The target is a WG repeat-containing protein from a Bacteroidota bacterium, possibly one domain of it: MLNRSFILINFLLASLLSYSQAMQGPDNVFIGTIKTNGTVLDETNKVIGKFNSDGTVLGKKFIVIGFVANDGHIENEAHKTVGTYKSIDGTVYDAENKQIGLITPDGTVKNQNGEIIGYAKEILGRWAAAYFFFLF

The starting design is a 76-residue minibinder: SLESEEKFEGLLEEFVEVFDNPNVSYERKIKVGKELFAAAKQMVKEDKKHEEQYIQLMFVIHTHIEENEAKLAAAQ

Predicted complex (target, then binder):
Amino acid sequence: MLNRSFILINFLLASLLSYSQAMQGPDNVFIGTIKTNGTVLDETNKVIGKFNSDGTVLGKKFIVIGFVANDGHIENEAHKTVGTYKSIDGTVYDAENKQIGLITPDGTVKNQNGEIIGYAKEILGRWAAAYFFFLF
Amino acid sequence: SLESEEKFEGLLEEFVEVFDNPNVSYERKIKVGKELFAAAKQMVKEDKKHEEQYIQLMFVIHTHIEENEAKLAAAQ
């Protein structure tokens, strides 16, 4: 591989990876980013996944790890239901229809006991649900 | 292989010329993107030392293709 190719790769990464919404753990520590185009970055700004517009979810090494439908239905890579996000009220359910979480309008992510497990301000609720509860 | 490297390098240079050029059609941006994606995927197999860099590029190209496909559909 020529050094010029890696210079060009880094140029493209810088040009196409714009500023985006930060996610935080319960102690407000930065844990990563989900961009409005669906790109998922870790805490070092490496791309670790993608929420595709067709509902496919990619994980590390560009492999399919699940599916997130527009209606909030969430599946693993074998098309088995793992849960559901309800956009009407921000509630998150597991595959047995037990409520396991809540995402408030301001992006606070809570478990079934009401404990804060993270923050995903201005991030699509179904993506935050898949990130915090099911696929990442 | 030298052949795979030269193909990747040529497509990478072409992609850099077209990806942000407003005078280039969505169709051509998508075509060049898909060709570079396939070449990058081959380089993941052949150049394990730089695997992560090729995978990062694959994500960026894939997202660019998705965005241009959406723009093309909206132009109907």

The site has two parts. The target's N-terminal helix offers a hydrophobic face, including L8, I9, F11, L12, L13 and L16, to binder helices 1 and 3. Binder helix 3 also runs across the target's strands and loops, where V47, L58 and F62 sit alongside the polar N37, K50, N52 and S53.

Every structure and outcome here is a computed estimate, plausible but not measured. Each step starts from the best design so far, called the template, and all changes are to the binder.

## Step 1: V60A

V60A, in helix 3, gives a poorer predicted binder. The valine lies against target L13, L16 and L17, while alanine reaches only L16. Removing its methyl branches probably leaves this hydrophobic patch underfilled, and the template keeps its valine.

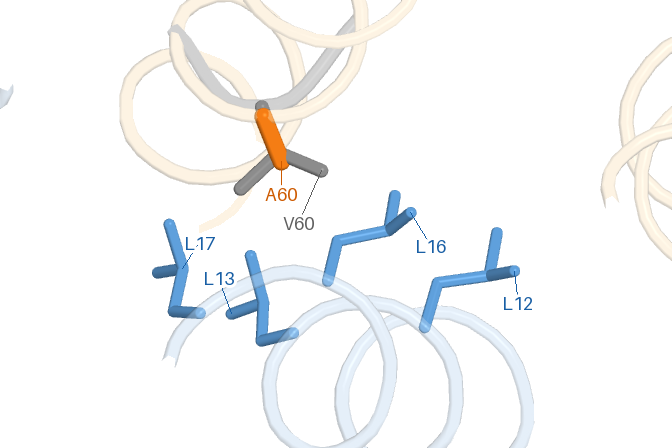
V60A, with the old side chain in gray, the new one in orange, and target L12, L13, L16 and L17 in blue. In every panel, a dashed line is a polar contact in that particular model; the text counts only contacts that most of the models share.

## Step 2: F59M and E67Q

Together, F59M and E67Q in helix 3 are strongly disfavored by the calculation. In the template, F59 nestles among target V47, G49, K50, L58 and F62, and binder E67 hydrogen-bonds to target N37. The variant cannot be placed reliably on the target, so its contacts are unknown. Losing the broad ring, the negative charge or both could be responsible.

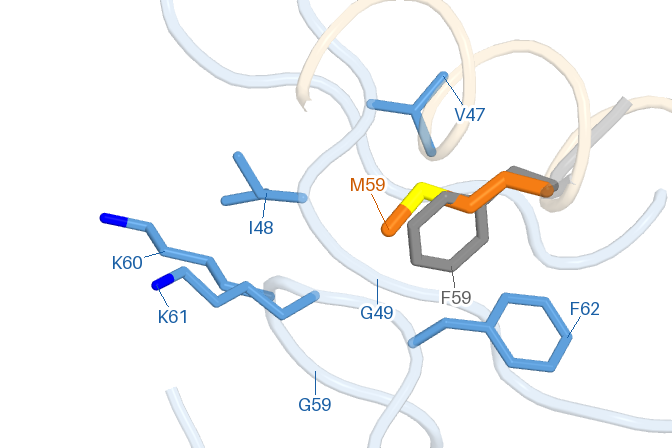
F59M, with the variant laid onto the template's pose near target V47, G49, K61 and F62.

## Step 3: E51Q

E51Q, early in helix 3, is predicted to impair binding. The glutamate grazes target K61, and the glutamine finds no lasting partner. Opposite charges attract even without close contact, so neutralizing this side chain may remove a useful pull toward the lysine.

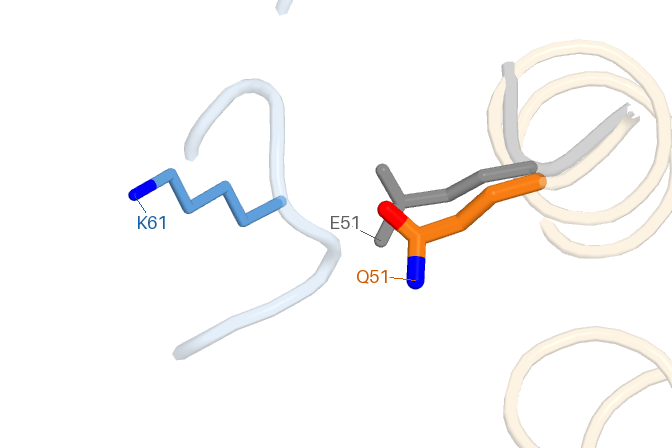
E51Q beside target K61.

## Step 4: F19Y and I61L

Pairing F19Y in helix 1 with I61L in helix 3 leaves predicted binding about the same. Tyrosine keeps the ring's contacts with target F11, L12 and L16 and turns the contact with S15 into a hydrogen bond. Binder position 61 stays clear of the target with either side chain. The new bond brings no evident net gain in this pair, and the template stands.

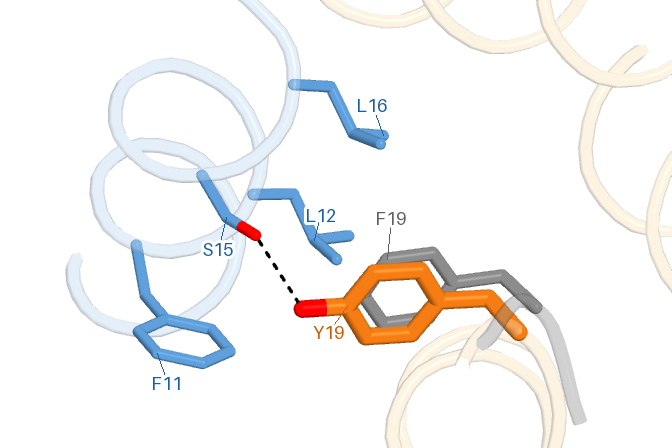
F19Y among target F11, L12, S15 and L16.

## Step 5: H50N

The calculation is largely indifferent to H50N, in the loop before helix 3. Histidine and asparagine both rest against target F6, suggesting that this contact does not need a ring. The change is not carried forward.

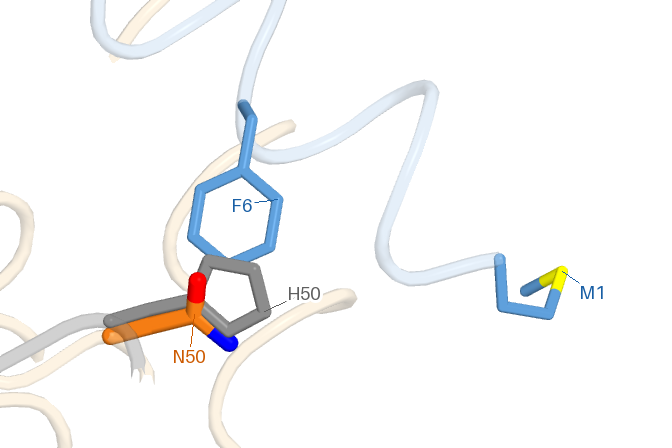
H50N with target M1 and F6.

## Step 6: E9D and L12A

With E9D and L12A in helix 1, the design is a poorer predicted binder. Binder L12 fits against target S5, L8 and I9, whereas alanine only skims S5 and I9. The shorter aspartate at binder position 9 also loses touch with target L2. Lost hydrophobic packing is a plausible cause, but the pair does not tell us how to divide the cost.

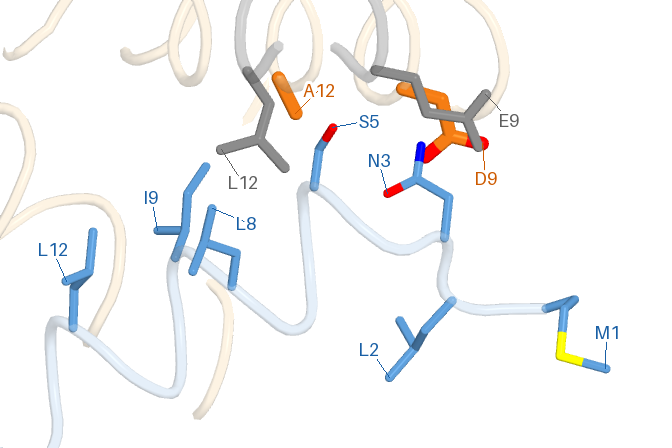
L12A and E9D facing target L2, S5, L8 and I9.

## Step 7: F19L and H62R

The calculation disfavors F19L in helix 1 combined with H62R in helix 3. Arginine preserves the histidine's hydrogen bond to target N52 and its contact with F62, while adding contact with target K50 and a salt bridge to D54. Leucine gives up the ring's spread over the target helix and just brushes target L12. Either change could be at fault, and a new salt bridge is clearly no guarantee of a better prediction.

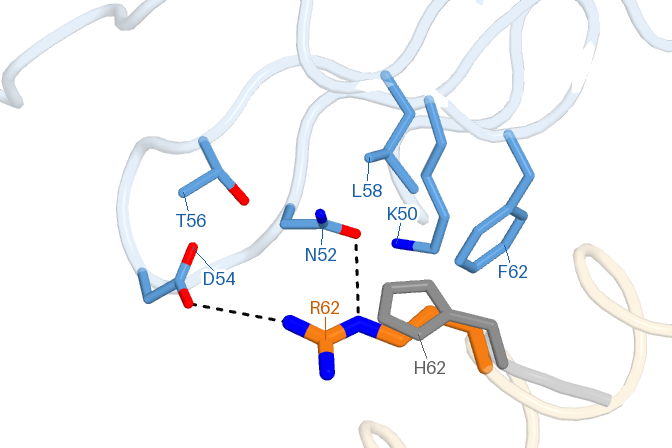
H62R near target K50, N52, D54 and F62.

## Step 8: L36F

L36F, in helix 2, gives a better predicted binder and joins the template. The leucine has no consistent contact with the target, while the larger phenylalanine just reaches target L12. Nearby, helix 1 loses contacts with target I9, F11 and S15. The ring may fill space between the binder's core and the interface, but the contacts alone do not explain the gain.

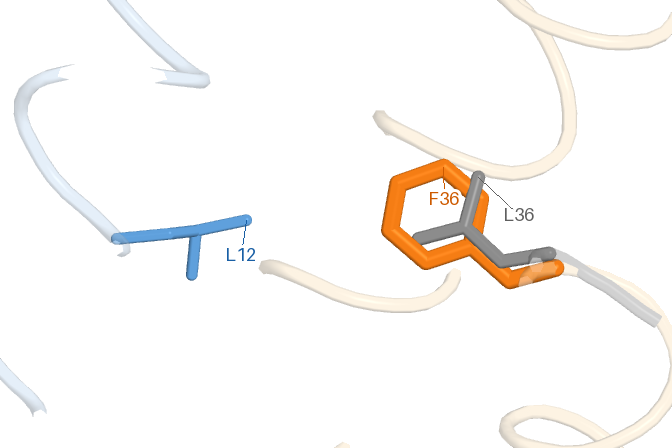
L36F and target L12.

## Step 9: V16P and F37Q

V16P in helix 1 and F37Q in helix 2 together make little difference to predicted binding. Proline loosens the valine's contact with target L12, and glutamine does the same to the ring's contact with target F62. Other contacts shift both ways: binder Q56 gains target K46, for example, while binder E67 loses its hydrogen bond to target N37. The tolerance is surprising, since proline usually disrupts helices. Neither change is kept.

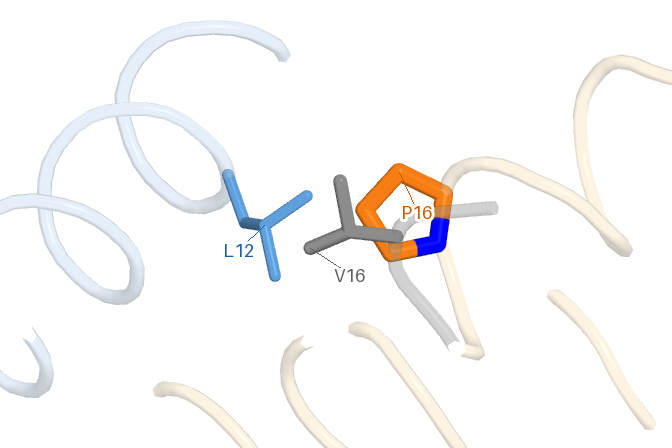
V16P next to target L12.

## Step 10: E9D

On its own, E9D is about neutral in the calculation. Glutamate lies against target M1 in this template, and aspartate instead hydrogen-bonds to target S5. One interaction may offset the other, and the glutamate stays.

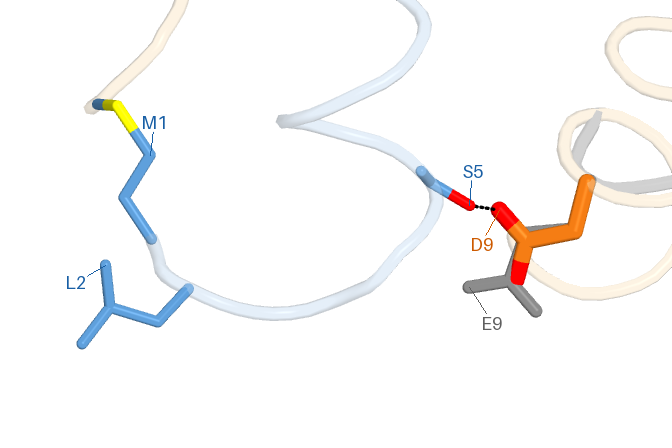
E9D with target M1, L2 and S5.

## Step 11: E66L

E66L, in helix 3, is predicted to impair binding severely. The glutamate forms a salt bridge with target K50 and hydrogen bonds to both the backbone and side chain of target S53. Leucine can make none of these and has only glancing contact with target K50 and N52. The hydrogen bond from binder H62 to target N52 disappears too, suggesting that the carboxylate steadies a wider polar network.

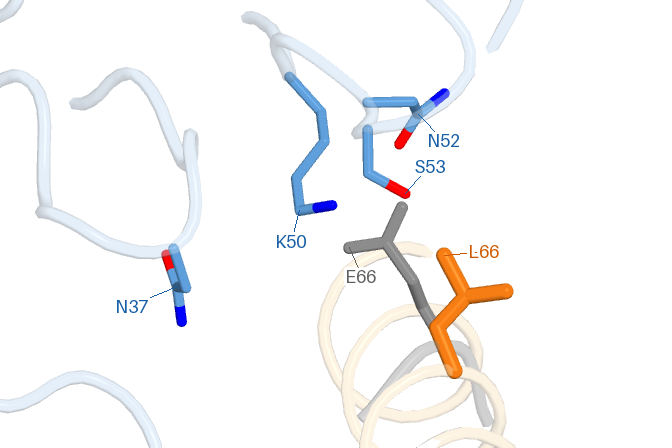
E66L among target N37, K50, N52 and S53.

## Step 12: E67H

One position along, E67H makes a much poorer predicted binder. The glutamate's hydrogen bond to target N37 goes, and histidine forms nothing lasting in its place. Yet step 9 loses that same bond with little overall effect, so the bond may be only part of the story. The negative charge, which step 9 retains, may also matter.

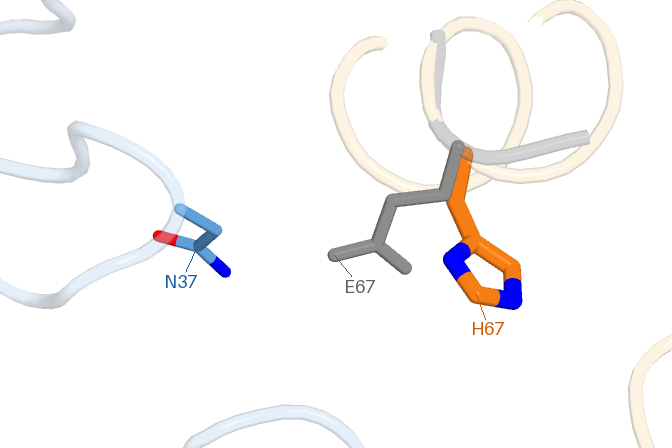
E67H beside target N37.

## Step 13: E9Q and E66K

The combination of E9Q and E66K is heavily disfavored by the calculation. Glutamine trades contact with target M1 for a hydrogen bond to S5. Lysine loses the glutamate's hold on target K50 and S53, and the binder's links to target N37 and its salt bridge to target R4 also vanish. Repulsion from target K50 is a likely contributor, and step 11 points toward binder position 66, although E9Q is never tested alone.

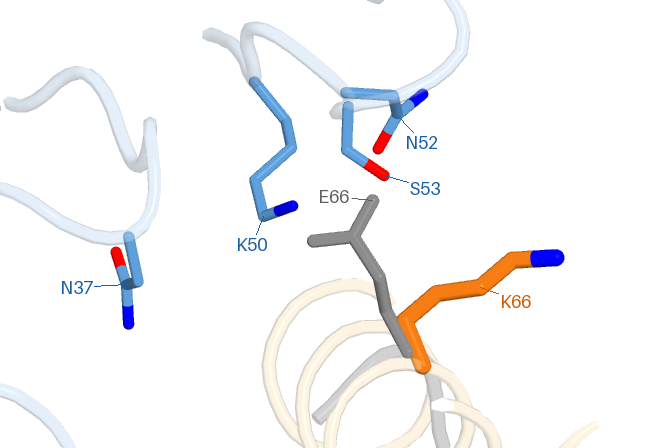
E66K with target N37, K50, N52 and S53.

## Step 14: F37H

F37H, in helix 2, is predicted to impair binding. Both rings sit against target F62, so the contacts offer no explanation. Histidine is more polar, but so is the glutamine tolerated alongside V16P in step 9, which argues against a simple rule about polarity here.

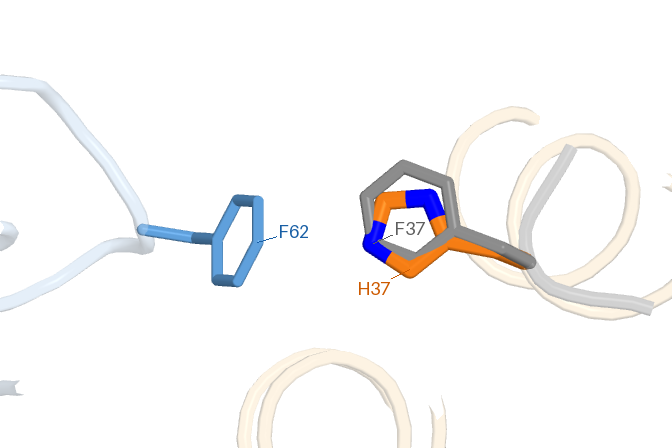
F37H against target F62.

## Step 15: F19K

The calculation favors F19K, in helix 1, and it enters the template alongside L36F. Lysine keeps the phenylalanine's contact with target L12 but gives up target F11. Among other shifts, binder E9 gains target L2, binder Q56 gains target K46, and binder Q53 leaves target F6.

Lysine's hydrocarbon stem can lie on a leucine while its charged tip stays in water, which may suit this position. That is only a guess, as the contacts show no clear reason for the improvement.

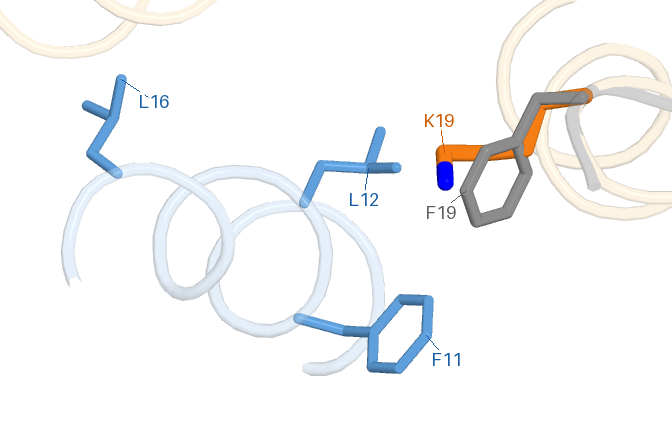
F19K near target F11, L12 and L16.

## Step 16: E9D with K19 present

Made on the updated template, E9D yields a poorer predicted binder. Here the glutamate touches target M1 and L2 and hydrogen-bonds to the backbone of L2. Aspartate stays against target L2 and bonds to S5, but loses M1 and the backbone bond. The shorter side chain seems to have more to give up than in step 10, a reminder that a change's effect depends on its template.

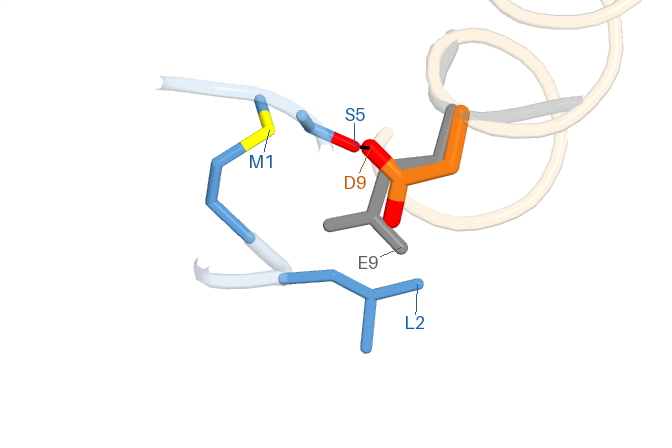
E9D alongside target M1, L2 and S5.

## Step 17: E9I

Predicted binding is essentially unchanged by E9I, and the template stays as it is. Isoleucine loses the glutamate's contacts with target M1 and L2, including the backbone hydrogen bond, and only grazes target S5. Farther away, binder E66 settles against target S53. Because this variant does without the backbone bond at no evident cost, losing that bond is not enough to explain step 16.

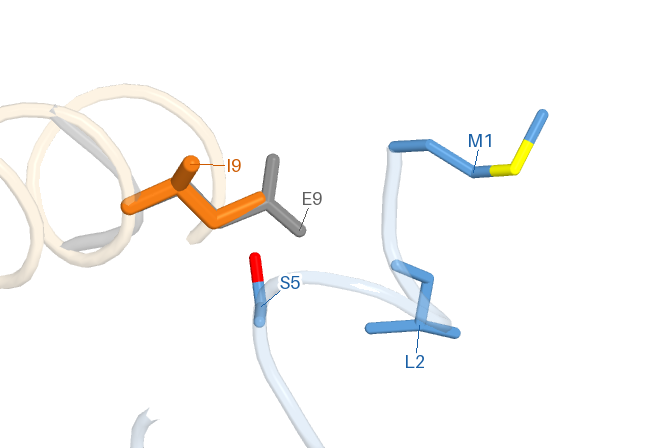
E9I with target M1, L2 and S5.

## Step 18: V18I and Q53L

V18I in helix 1 and Q53L in helix 3 are together predicted to improve binding, and both are kept. The glutamine has no stable partner in this template, whereas leucine meets target I9, a good hydrophobic match. Binder position 18 makes no persistent target contact before or after, though isoleucine could alter the binder's own packing. The new leucine contact is the more visible explanation, but neither change is tested alone.

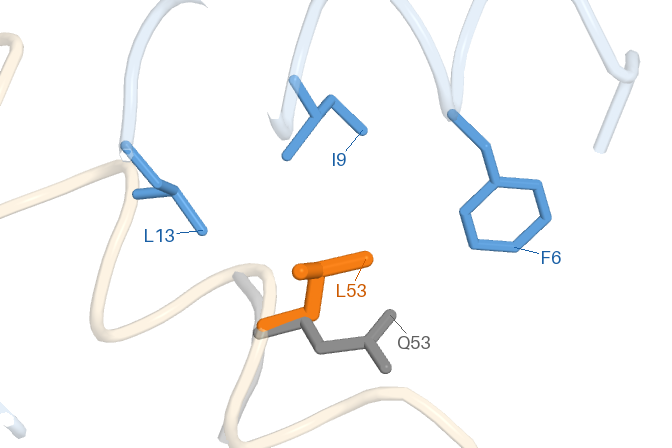
Q53L near target F6, I9 and L13.

## The resulting design

The best design overall carries V18I, F19K, L36F and Q53L. It is a far better predicted binder than the starting design, and its interface is modelled with confidence.

Its sequence is: SLESEEKFEGLLEEFVEIKDNPNVSYERKIKVGKEFFAAAKQMVKEDKKHEELYIQLMFVIHTHIEENEAKLAAAQ

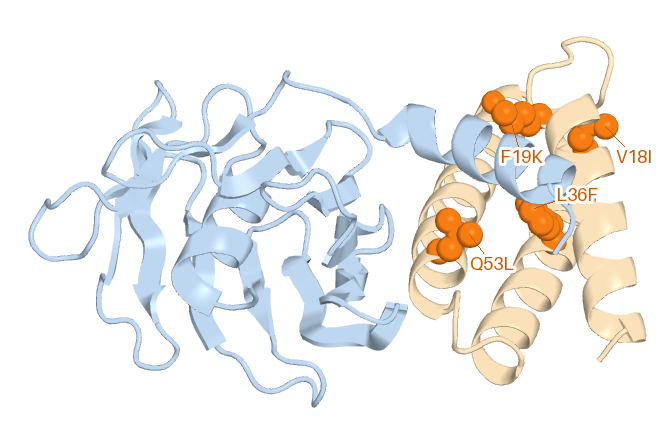
The whole final complex, with the target in pale blue, the binder in pale orange and side chains that differ from the start as orange spheres.

## What this target wants

The predictions most clearly favor glutamates at binder positions 66 and 67, the first facing target K50 and S53 and the second near target N37. Every variant that replaces either fares much worse, even though the hydrogen bond from binder E67 is absent in the final model. Nearby, binder H62 bonds to target N52, and binder F59 and F37 flank target F62. Both phenylalanines look worth keeping, although F59 is changed only in a pair and the evidence at 37 is mixed. An acid is also preferred at binder position 51, which ends up in a salt bridge with target K61.

Along the target's helix, the predictions favor hydrophobic side chains large enough to reach it: binder V60 and F36 and, judging from paired changes, binder L12 and L53, the latter together with I18. Binder position 19 does better with lysine than with phenylalanine. Position 9 tolerates isoleucine, but nothing tried there beats glutamate.

The changes to avoid, by these calculations, are trimming the hydrophobic contacts to alanine, putting histidine at 37 and, above all, removing or reversing the negative charges at 66 and 67.